# Minibinder substitutions against a Rhodospirillales solute-binding protein

The target is a solute-binding protein family 3/N-terminal domain-containing protein from Rhodospirillales.

Target sequence: MFKALALVGAVTAGMAGVAQADPIKVGYVEFPPYSYTDNGKPAGSLIETLQKVAADQGIELAIESVPARRLMAALPLGELDLFLGVKTAKEFEGTTLASANPIDTVEMNAYALNEAPAVKVKEDLAGKAVIALNGFSLGGWRAWMEDPANKVTLVDARTTEQALALLEAGRAPVFIQWSKPVQTALAAKPMPALKTTSISSTPVYFVVSKKAPGAEALMAKLEAGFQKLKASGALK

Starting binder sequence: GYYFSPNMNKDEREQMKKVLDYLKDLSEKDPKKYLKILRSLDTDDDVLKFAKDFGMDEETIKKHPDDLVKSIDMFLLKGIMGQ

Backbone model:
Amino acid sequence: MFKALALVGAVTAGMAGVAQADPIKVGYVEFPPYSYTDNGKPAGSLIETLQKVAADQGIELAIESVPARRLMAALPLGELDLFLGVKTAKEFEGTTLASANPIDTVEMNAYALNEAPAVKVKEDLAGKAVIALNGFSLGGWRAWMEDPANKVTLVDARTTEQALALLEAGRAPVFIQWSKPVQTALAAKPMPALKTTSISSTPVYFVVSKKAPGAEALMAKLEAGFQKLKASGALK
Amino acid sequence: GYYFSPNMNKDEREQMKKVLDYLKDLSEKDPKKYLKILRSLDTDDDVLKFAKDFGMDEETIKKHPDDLVKSIDMFLLKGIMGQ
């Protein structure tokens, strides 16, 4: 379906147009807010970073959502060229290049007023009221909190801004969320009393299949574009 | 920690845990075989067949097909996103 659209685009060139190189095949997993599908289109902070870097470097992308089990085979086999994730997975051993520097950090935090919340593992939430948003898996913590056996009283919010307002209003002692939406909300409306405990913090990278066409040159372009755009402030 | 659906009882979760423990152990001890197994799990039905061939009882598979697939996918997602 998408290949038909690309063919139409190539036909319209009609000029000194040597056949364009095939697009870089990018796979992502559904992991909002970092990568996900929004109205049939790739979305999320990792996707936005990649698209900006690719535009800067003249790289054409074909971006598709795949289940994790498919990605783990497709990337080593070169059926996909590029993924945005952890530097080394056992499934990728010896088959991929990773960028030297991380392109983002996947951070999940607990937030509370006045004192940093004592939350290290999901079991620390048992018996408590917890603010969280629908639509975020929170690395499986959302589903764990929904299980009545775990005795969490979920206080649902539709937006991060609403969640912070609920926390400020005392509707629960703790709010669990990925760092990015909270950073955005605080930039718009600072909350000096908000205190943060890091639950997890995982750097993520460009990960290129060694079977990708020109894999080392592709990685060099991705790294150069990323550093240029980061230095200019274009990757906020 | 593994992901388990709240709809699964303790015994069903234990059966799924055995499958996930096997995959985790294989990923450490025999990465080539692990990758070959992952390549064979193209569709959701492939995942369910794998669970059945591993020894999970058919009643659990029939009751929770989507939950079993999700448990495996969340396990693998943790491996590639660190979460």
């Amino acid at each position: 379906m998408f290949k038909a659209l690309a063919l139409v685009g190539a036909v319209t060139a009609g000029m000194a147009g040597v056949a364009q190189a095939d697009p870089i095949k990018v796979g992502y997993v559904e992991f909002p807010p970092y990568s996900y599908t929004d109205n049939g289109k790739p979305a999320g902070s990792l996707i936005e970073t990649l698209q900006k870097v690719a535009a800067d470097q003249g790289i054409e992308l074909a971006i598709e959502s795949v289940p994790a089990r498919r990605l783990m085979a497709a990337l080593p086999l070169g059926e996909l060229d590029l993924f945005l994730g952890v530097k080394t997975a056992k499934e990728f051993e010896g088959t991929t290049l990773a960028s030297a520097n991380p392109i983002d950090t996947v951070e999940m935090n607990a937030y509370a007023l006045n004192e940093a919340p004592a939350v290290k593992v999901k079991e620390d939430l048992a018996g408590k009221a917890v603010i969280a948003l629908n639509g975020f898996s929170l690395g499986g913590w959302r589903a764990w909190m929904e299980d009545p056996a775990n005795k969490v009283t979920l206080v649902d919010a539709r937006t991060t801004e609403q969640a912070l307002a609920l926390l400020e209003a005392g509707r629960a002692p703790v709010f669990i969320q990925w760092s990015k939406p909270v950073q955005t909300a605080l930039a718009a409306k600072p909350m000096p009393a908000l205190k943060t405990t890091s639950i997890s913090s995982t750097p993520v990278y460009f990960v290129v299949s060694k079977k990708a066409p020109g894999a080392e040159a592709l990685m060099a372009k991705l790294e150069a574009g990323f550093q240029k755009l980061k230095a200019s402030g274009a990757l906020k | 920690g593994y992901y388990f659906s709240p709809n699964m009882n303790k015994d069903e979760r234990e059966q799924m845990k055995k499958v996930l423990d096997y995959l985790k152990d294989l990923s450490e001890k025999d990465p080539k075989k692990y990758l070959k197994i992952l390549r064979s799990l193209d569709t959701d039905d492939d995942v369910l067949k794998f669970a059945k061939d591993f020894g999970m009882d058919e009643e659990t598979i029939k009751k929770h097909p989507d939950d079993l697939v999700k448990s495996i996918d969340m396990f693998l997602l943790k491996g590639i996103m660190g979460q």

All structures and binding effects described here are predicted by computation, and none is measured in the laboratory.

1. Y34K replaces a tyrosine in binder helix 2 that rests against target E91 and hydrogen-bonds to it. Predicted binding is reduced, and the starting design remains the current lead. The candidate cannot be placed reliably on the target. Although lysine complements glutamate in charge, it probably cannot replace the packing of a ring.

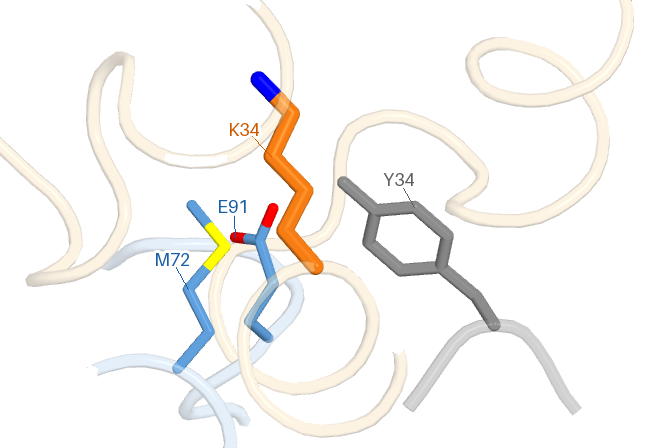
Y34K overlaid on the lead's pose near target M72 and E91, with the old side chain gray, the new one orange and target residues blue. The close-ups each come from a single predicted structure, whose polar contacts are dashed; the text counts only contacts that most of the models share.

2. I80Y alters a helix 5 residue that nestles among target V29, A68, M72, F83 and F92 and hydrogen-bonds backbone to backbone with V86. Computed binding goes down, so I80 stays. The binding mode becomes uncertain, perhaps because tyrosine is too bulky for this hydrophobic pocket.

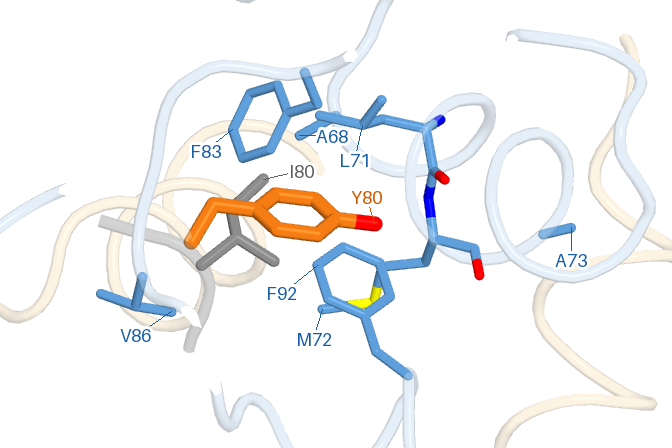
I80Y among target A68, L71, M72, A73, F83, V86 and F92.

3. Q83K changes the binder's C-terminal residue, which lies against target F31, V106 and W178 and hydrogen-bonds to S200, T202 and the V106 backbone. The candidate is a poorer predicted binder and is dropped. Lysine finds no lasting contact with the target, suggesting that a positive charge suits this partly hydrophobic site badly.

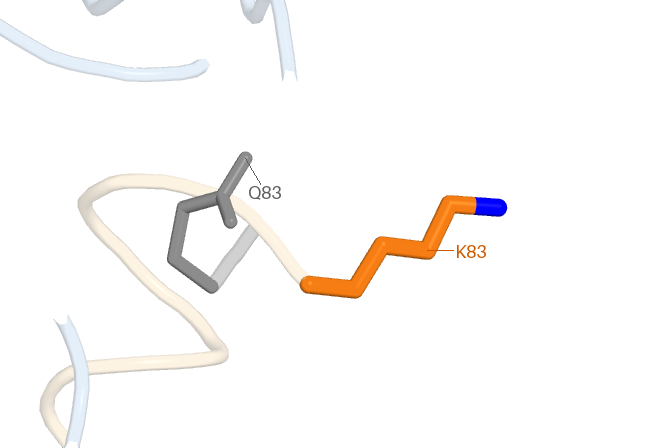
Q83K with the earlier binder overlaid on the new pose and no target residue close enough to draw.

4. D42E lengthens an acidic binder loop residue that only grazes target R69 and R70. Predicted binding is essentially unchanged, and D42 is retained. Glutamate merely brushes R69, so neither acid appears to engage these arginines usefully.

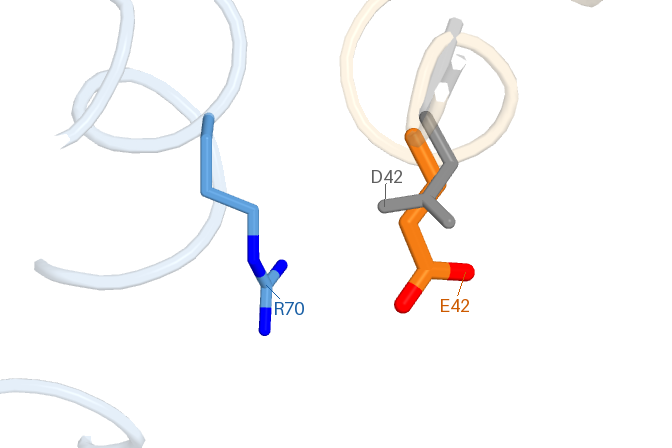
D42E beside target R70.

5. D73E extends a helix 5 aspartate that forms a salt bridge with target R69. Predicted binding is improved, and this candidate becomes the current lead. In place of the bridge, glutamate lies against target P67 and A68 and hydrogen-bonds to the A68 backbone. The extra methylene probably supplies the reach for this arrangement.

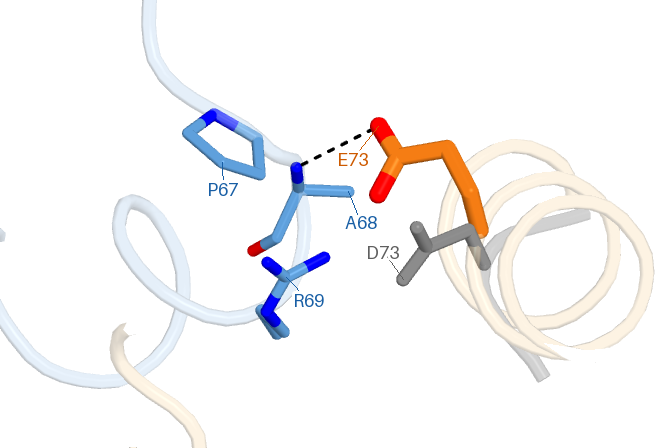
D73E with target P67, A68 and R69.

6. G79K adds a side chain in helix 5, where glycine has only marginal contact with target V86 and A89. The predicted effect is positive, and the substitution is carried forward. Lysine leans on target M72 and forms a salt bridge with E91. The gain may come from covering M72 or from steadying the helix, and need not depend on the charge.

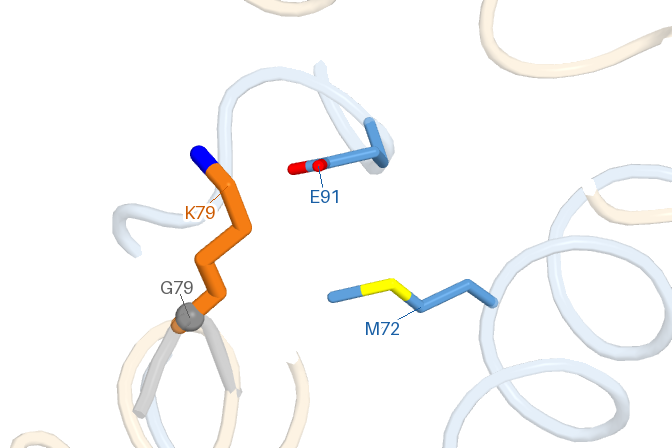
G79K with target M72 and E91.

7. M74E puts an acid in place of a helix 5 methionine that touches target S137. Computed binding holds about level, leaving the current lead in place. Glutamate only skims target S137 and G140, which suggests that the methionine contact contributes little.

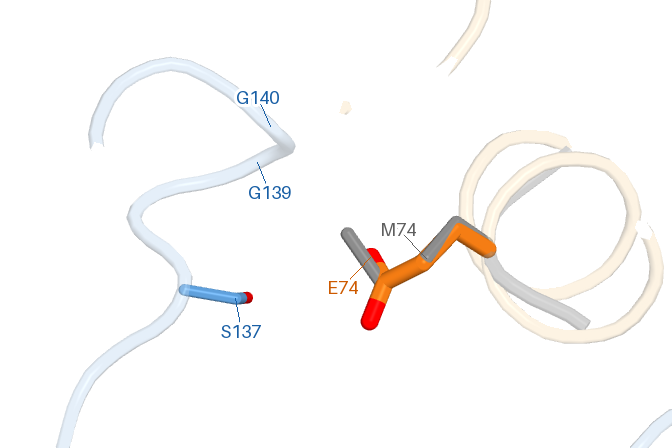
M74E near target S137, G139 and G140.

8. R39K exchanges a helix 2 arginine that, in the current lead, contacts target A73 and forms a salt bridge with E79. The predicted effect is neutral, so R39 stays. Lysine keeps the bridge and rests against target L77, while binder P6 picks up contact with target E146. Either positive side chain seems adequate.

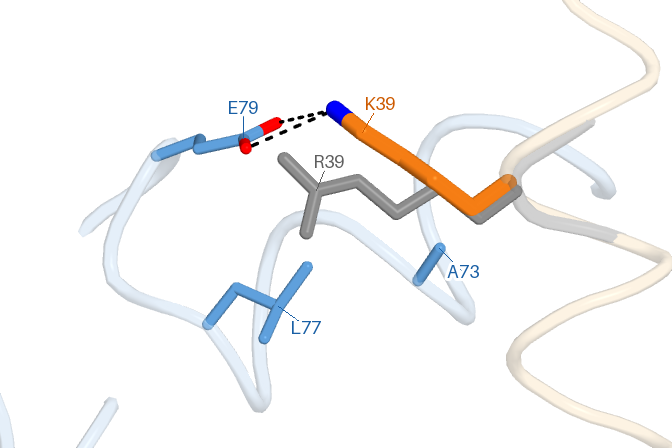
R39K with target A73, L77 and E79.

9. Y34F removes the hydroxyl from the helix 2 tyrosine that sits against target E91 and hydrogen-bonds to it. Computed binding goes up sharply, making this candidate the current lead. The ring still meets E91 without the hydrogen bond. Binder P31 now contacts target K90 and E91, and the backbone of binder E28 hydrogen-bonds to K90. Losing the hydroxyl plausibly lets this part of the binder settle closer to the target helix.

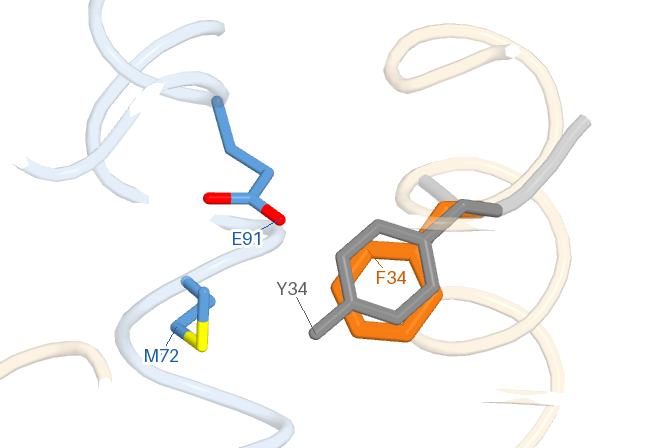
Y34F beside target M72 and E91.

10. P6A replaces a binder loop proline in glancing contact with target A143 and E146. Predicted binding is about the same, and the substitution is not kept. Alanine is just as loosely associated with target E146 and D147, as might be expected at the edge of an interface.

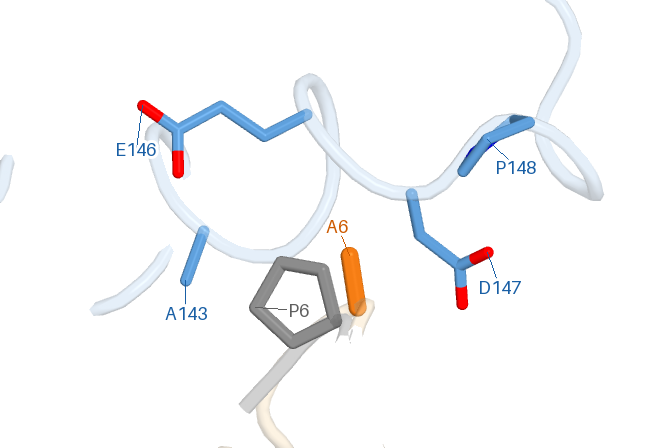
P6A near target A143, E146, D147 and P148.

11. I80F introduces a ring where the helix 5 isoleucine contacts target A68, M72, F83 and F92 and shares a backbone hydrogen bond with V86. The candidate is a much poorer predicted binder and is set aside. Phenylalanine keeps those contacts and reaches target L71, and binder K79 gains packing against target E91. However, binder P31 loses target E91 and binder M74 loses target S137. The larger side chain may shift the binder out of its seat, consistent with the tyrosine result.

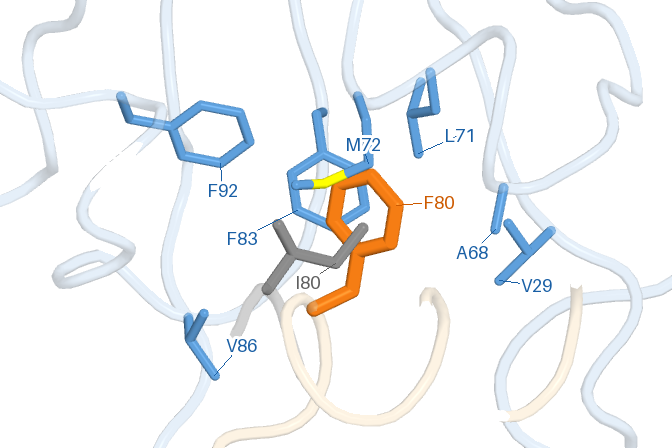
I80F among target V29, A68, L71, M72, F83, V86 and F92.

12. Q83L replaces the binder's terminal glutamine, which touches target F31, V106 and W178 and hydrogen-bonds to S200 and T202. Computed binding hardly moves, so Q83 remains. Leucine lies against target M108 and G139 instead. This alternative packing may offset the lost contacts, something lysine does not manage.

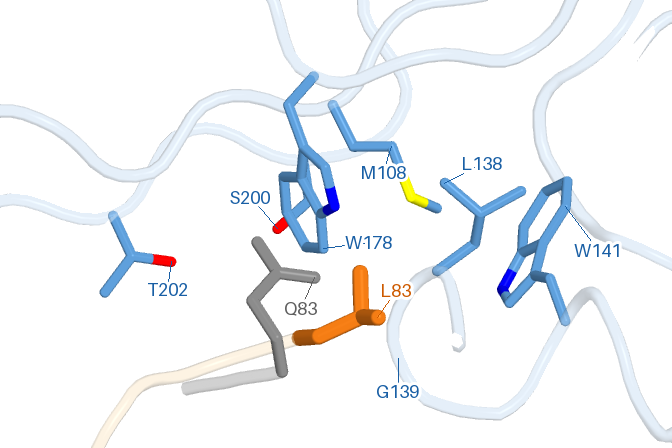
Q83L with target M108, L138, G139, W141, W178, S200 and T202.

13. P31G removes a helix 2 proline ring that rests on target K90 and E91. The predicted effect is strongly negative, and P31 is retained. No dependable bound arrangement emerges. Glycine offers no side chain for packing and loosens the backbone, and either could account for the loss.

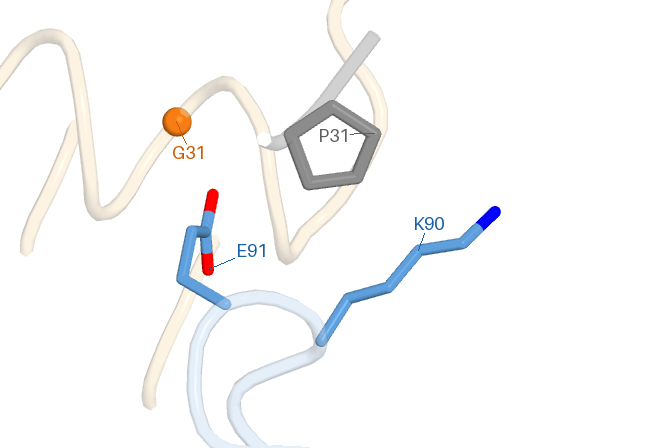
P31G overlaid on the lead's pose beside target K90 and E91.

14. E28D shortens a helix 1 residue whose backbone hydrogen-bonds to target K90. With predicted binding effectively unchanged, the current lead stands. Aspartate forms a salt bridge with K90 instead, and binder S27 gains a hydrogen bond to target E91. The two polar arrangements appear to be of similar value.

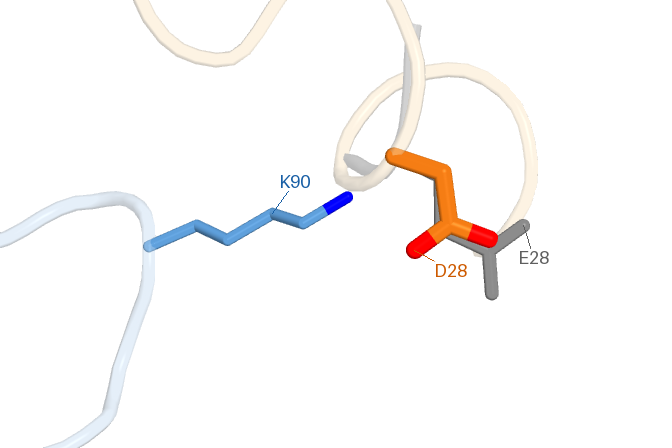
E28D beside target K90.

15. K79L takes the charge from a helix 5 residue that covers target M72 and forms a salt bridge with E91. The candidate is a comparable predicted binder, and K79 stays. Leucine keeps only the M72 contact, suggesting that packing or helix stability matters more here than the bridge.

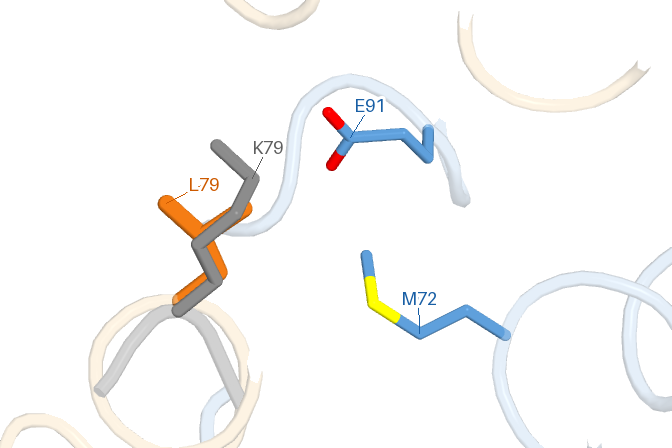
K79L with target M72 and E91.

16. L41D places an acid at a binder loop position whose backbone hydrogen-bonds to target R69. Predicted binding is greatly reduced, so L41 is kept. Despite its opposite charge, aspartate scarcely reaches R69, and the hydrogen bond disappears. Binder F34 gains contact with target M72, while binder M74 loses target S137. Leucine may hold the loop in the shape that presents its backbone to R69.

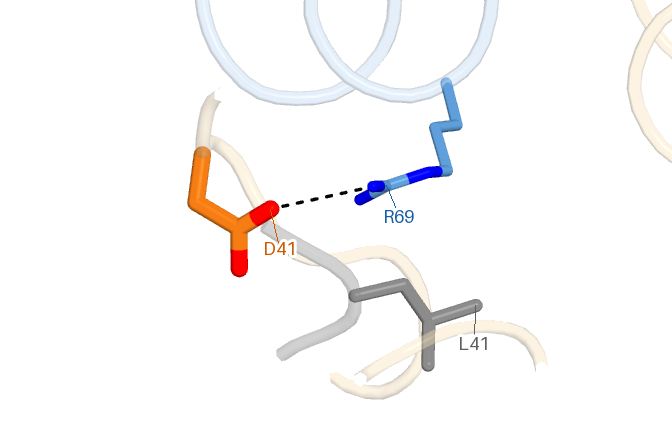
L41D near target R69, with the earlier binder overlaid on the new pose.

The best design overall is candidate 9, which carries D73E, G79K and Y34F. It is a far better predicted binder than the starting design, and its interface is modelled with confidence.

Final binder sequence: GYYFSPNMNKDEREQMKKVLDYLKDLSEKDPKKFLKILRSLDTDDDVLKFAKDFGMDEETIKKHPDDLVKSIEMFLLKKIMGQ

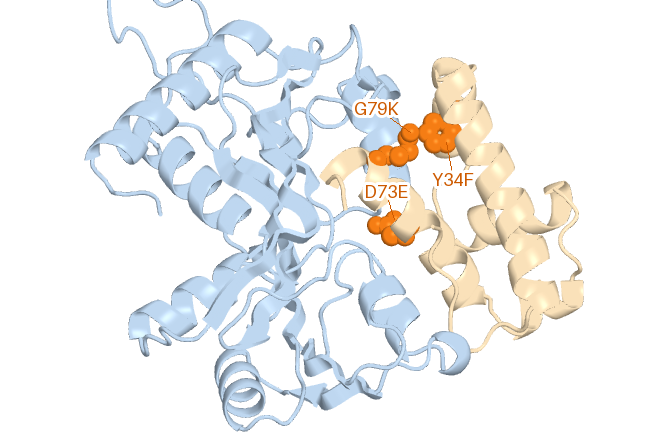
The whole final complex, with the target pale blue, the binder pale orange and the Y34F, D73E and G79K side chains as orange spheres.

The predictions favor a binder whose helix 5 covers the hydrophobic surface around target V29, F31, A68, M72, F83 and F92. Binder L76, L77, I80 and M81 do this in the model. Of these, only position 80 is varied, and it prefers isoleucine to either aromatic residue tried. On the same helix, position 73 benefits from a glutamate long enough to reach the target A68 backbone, and position 79 from a side chain that covers target M72, whether lysine or leucine.

Opposite target K90 and E91, the predictions favor proline at binder position 31 and a ring without a hydroxyl at 34. Around target R69, they favor keeping binder L41, whose backbone engages the arginine alongside the untested binder D44 and V47. Binder positions 6, 28, 39, 42 and 74 tolerate the substitutions tried, and 83 accepts glutamine or leucine.

For predicted binding, the binder residues to avoid are aromatics at 80, glycine at 31, aspartate at 41 and lysine at 34 or 83. Overall, a close fit appears to count for more on this target than placing an opposite charge beside each charged residue.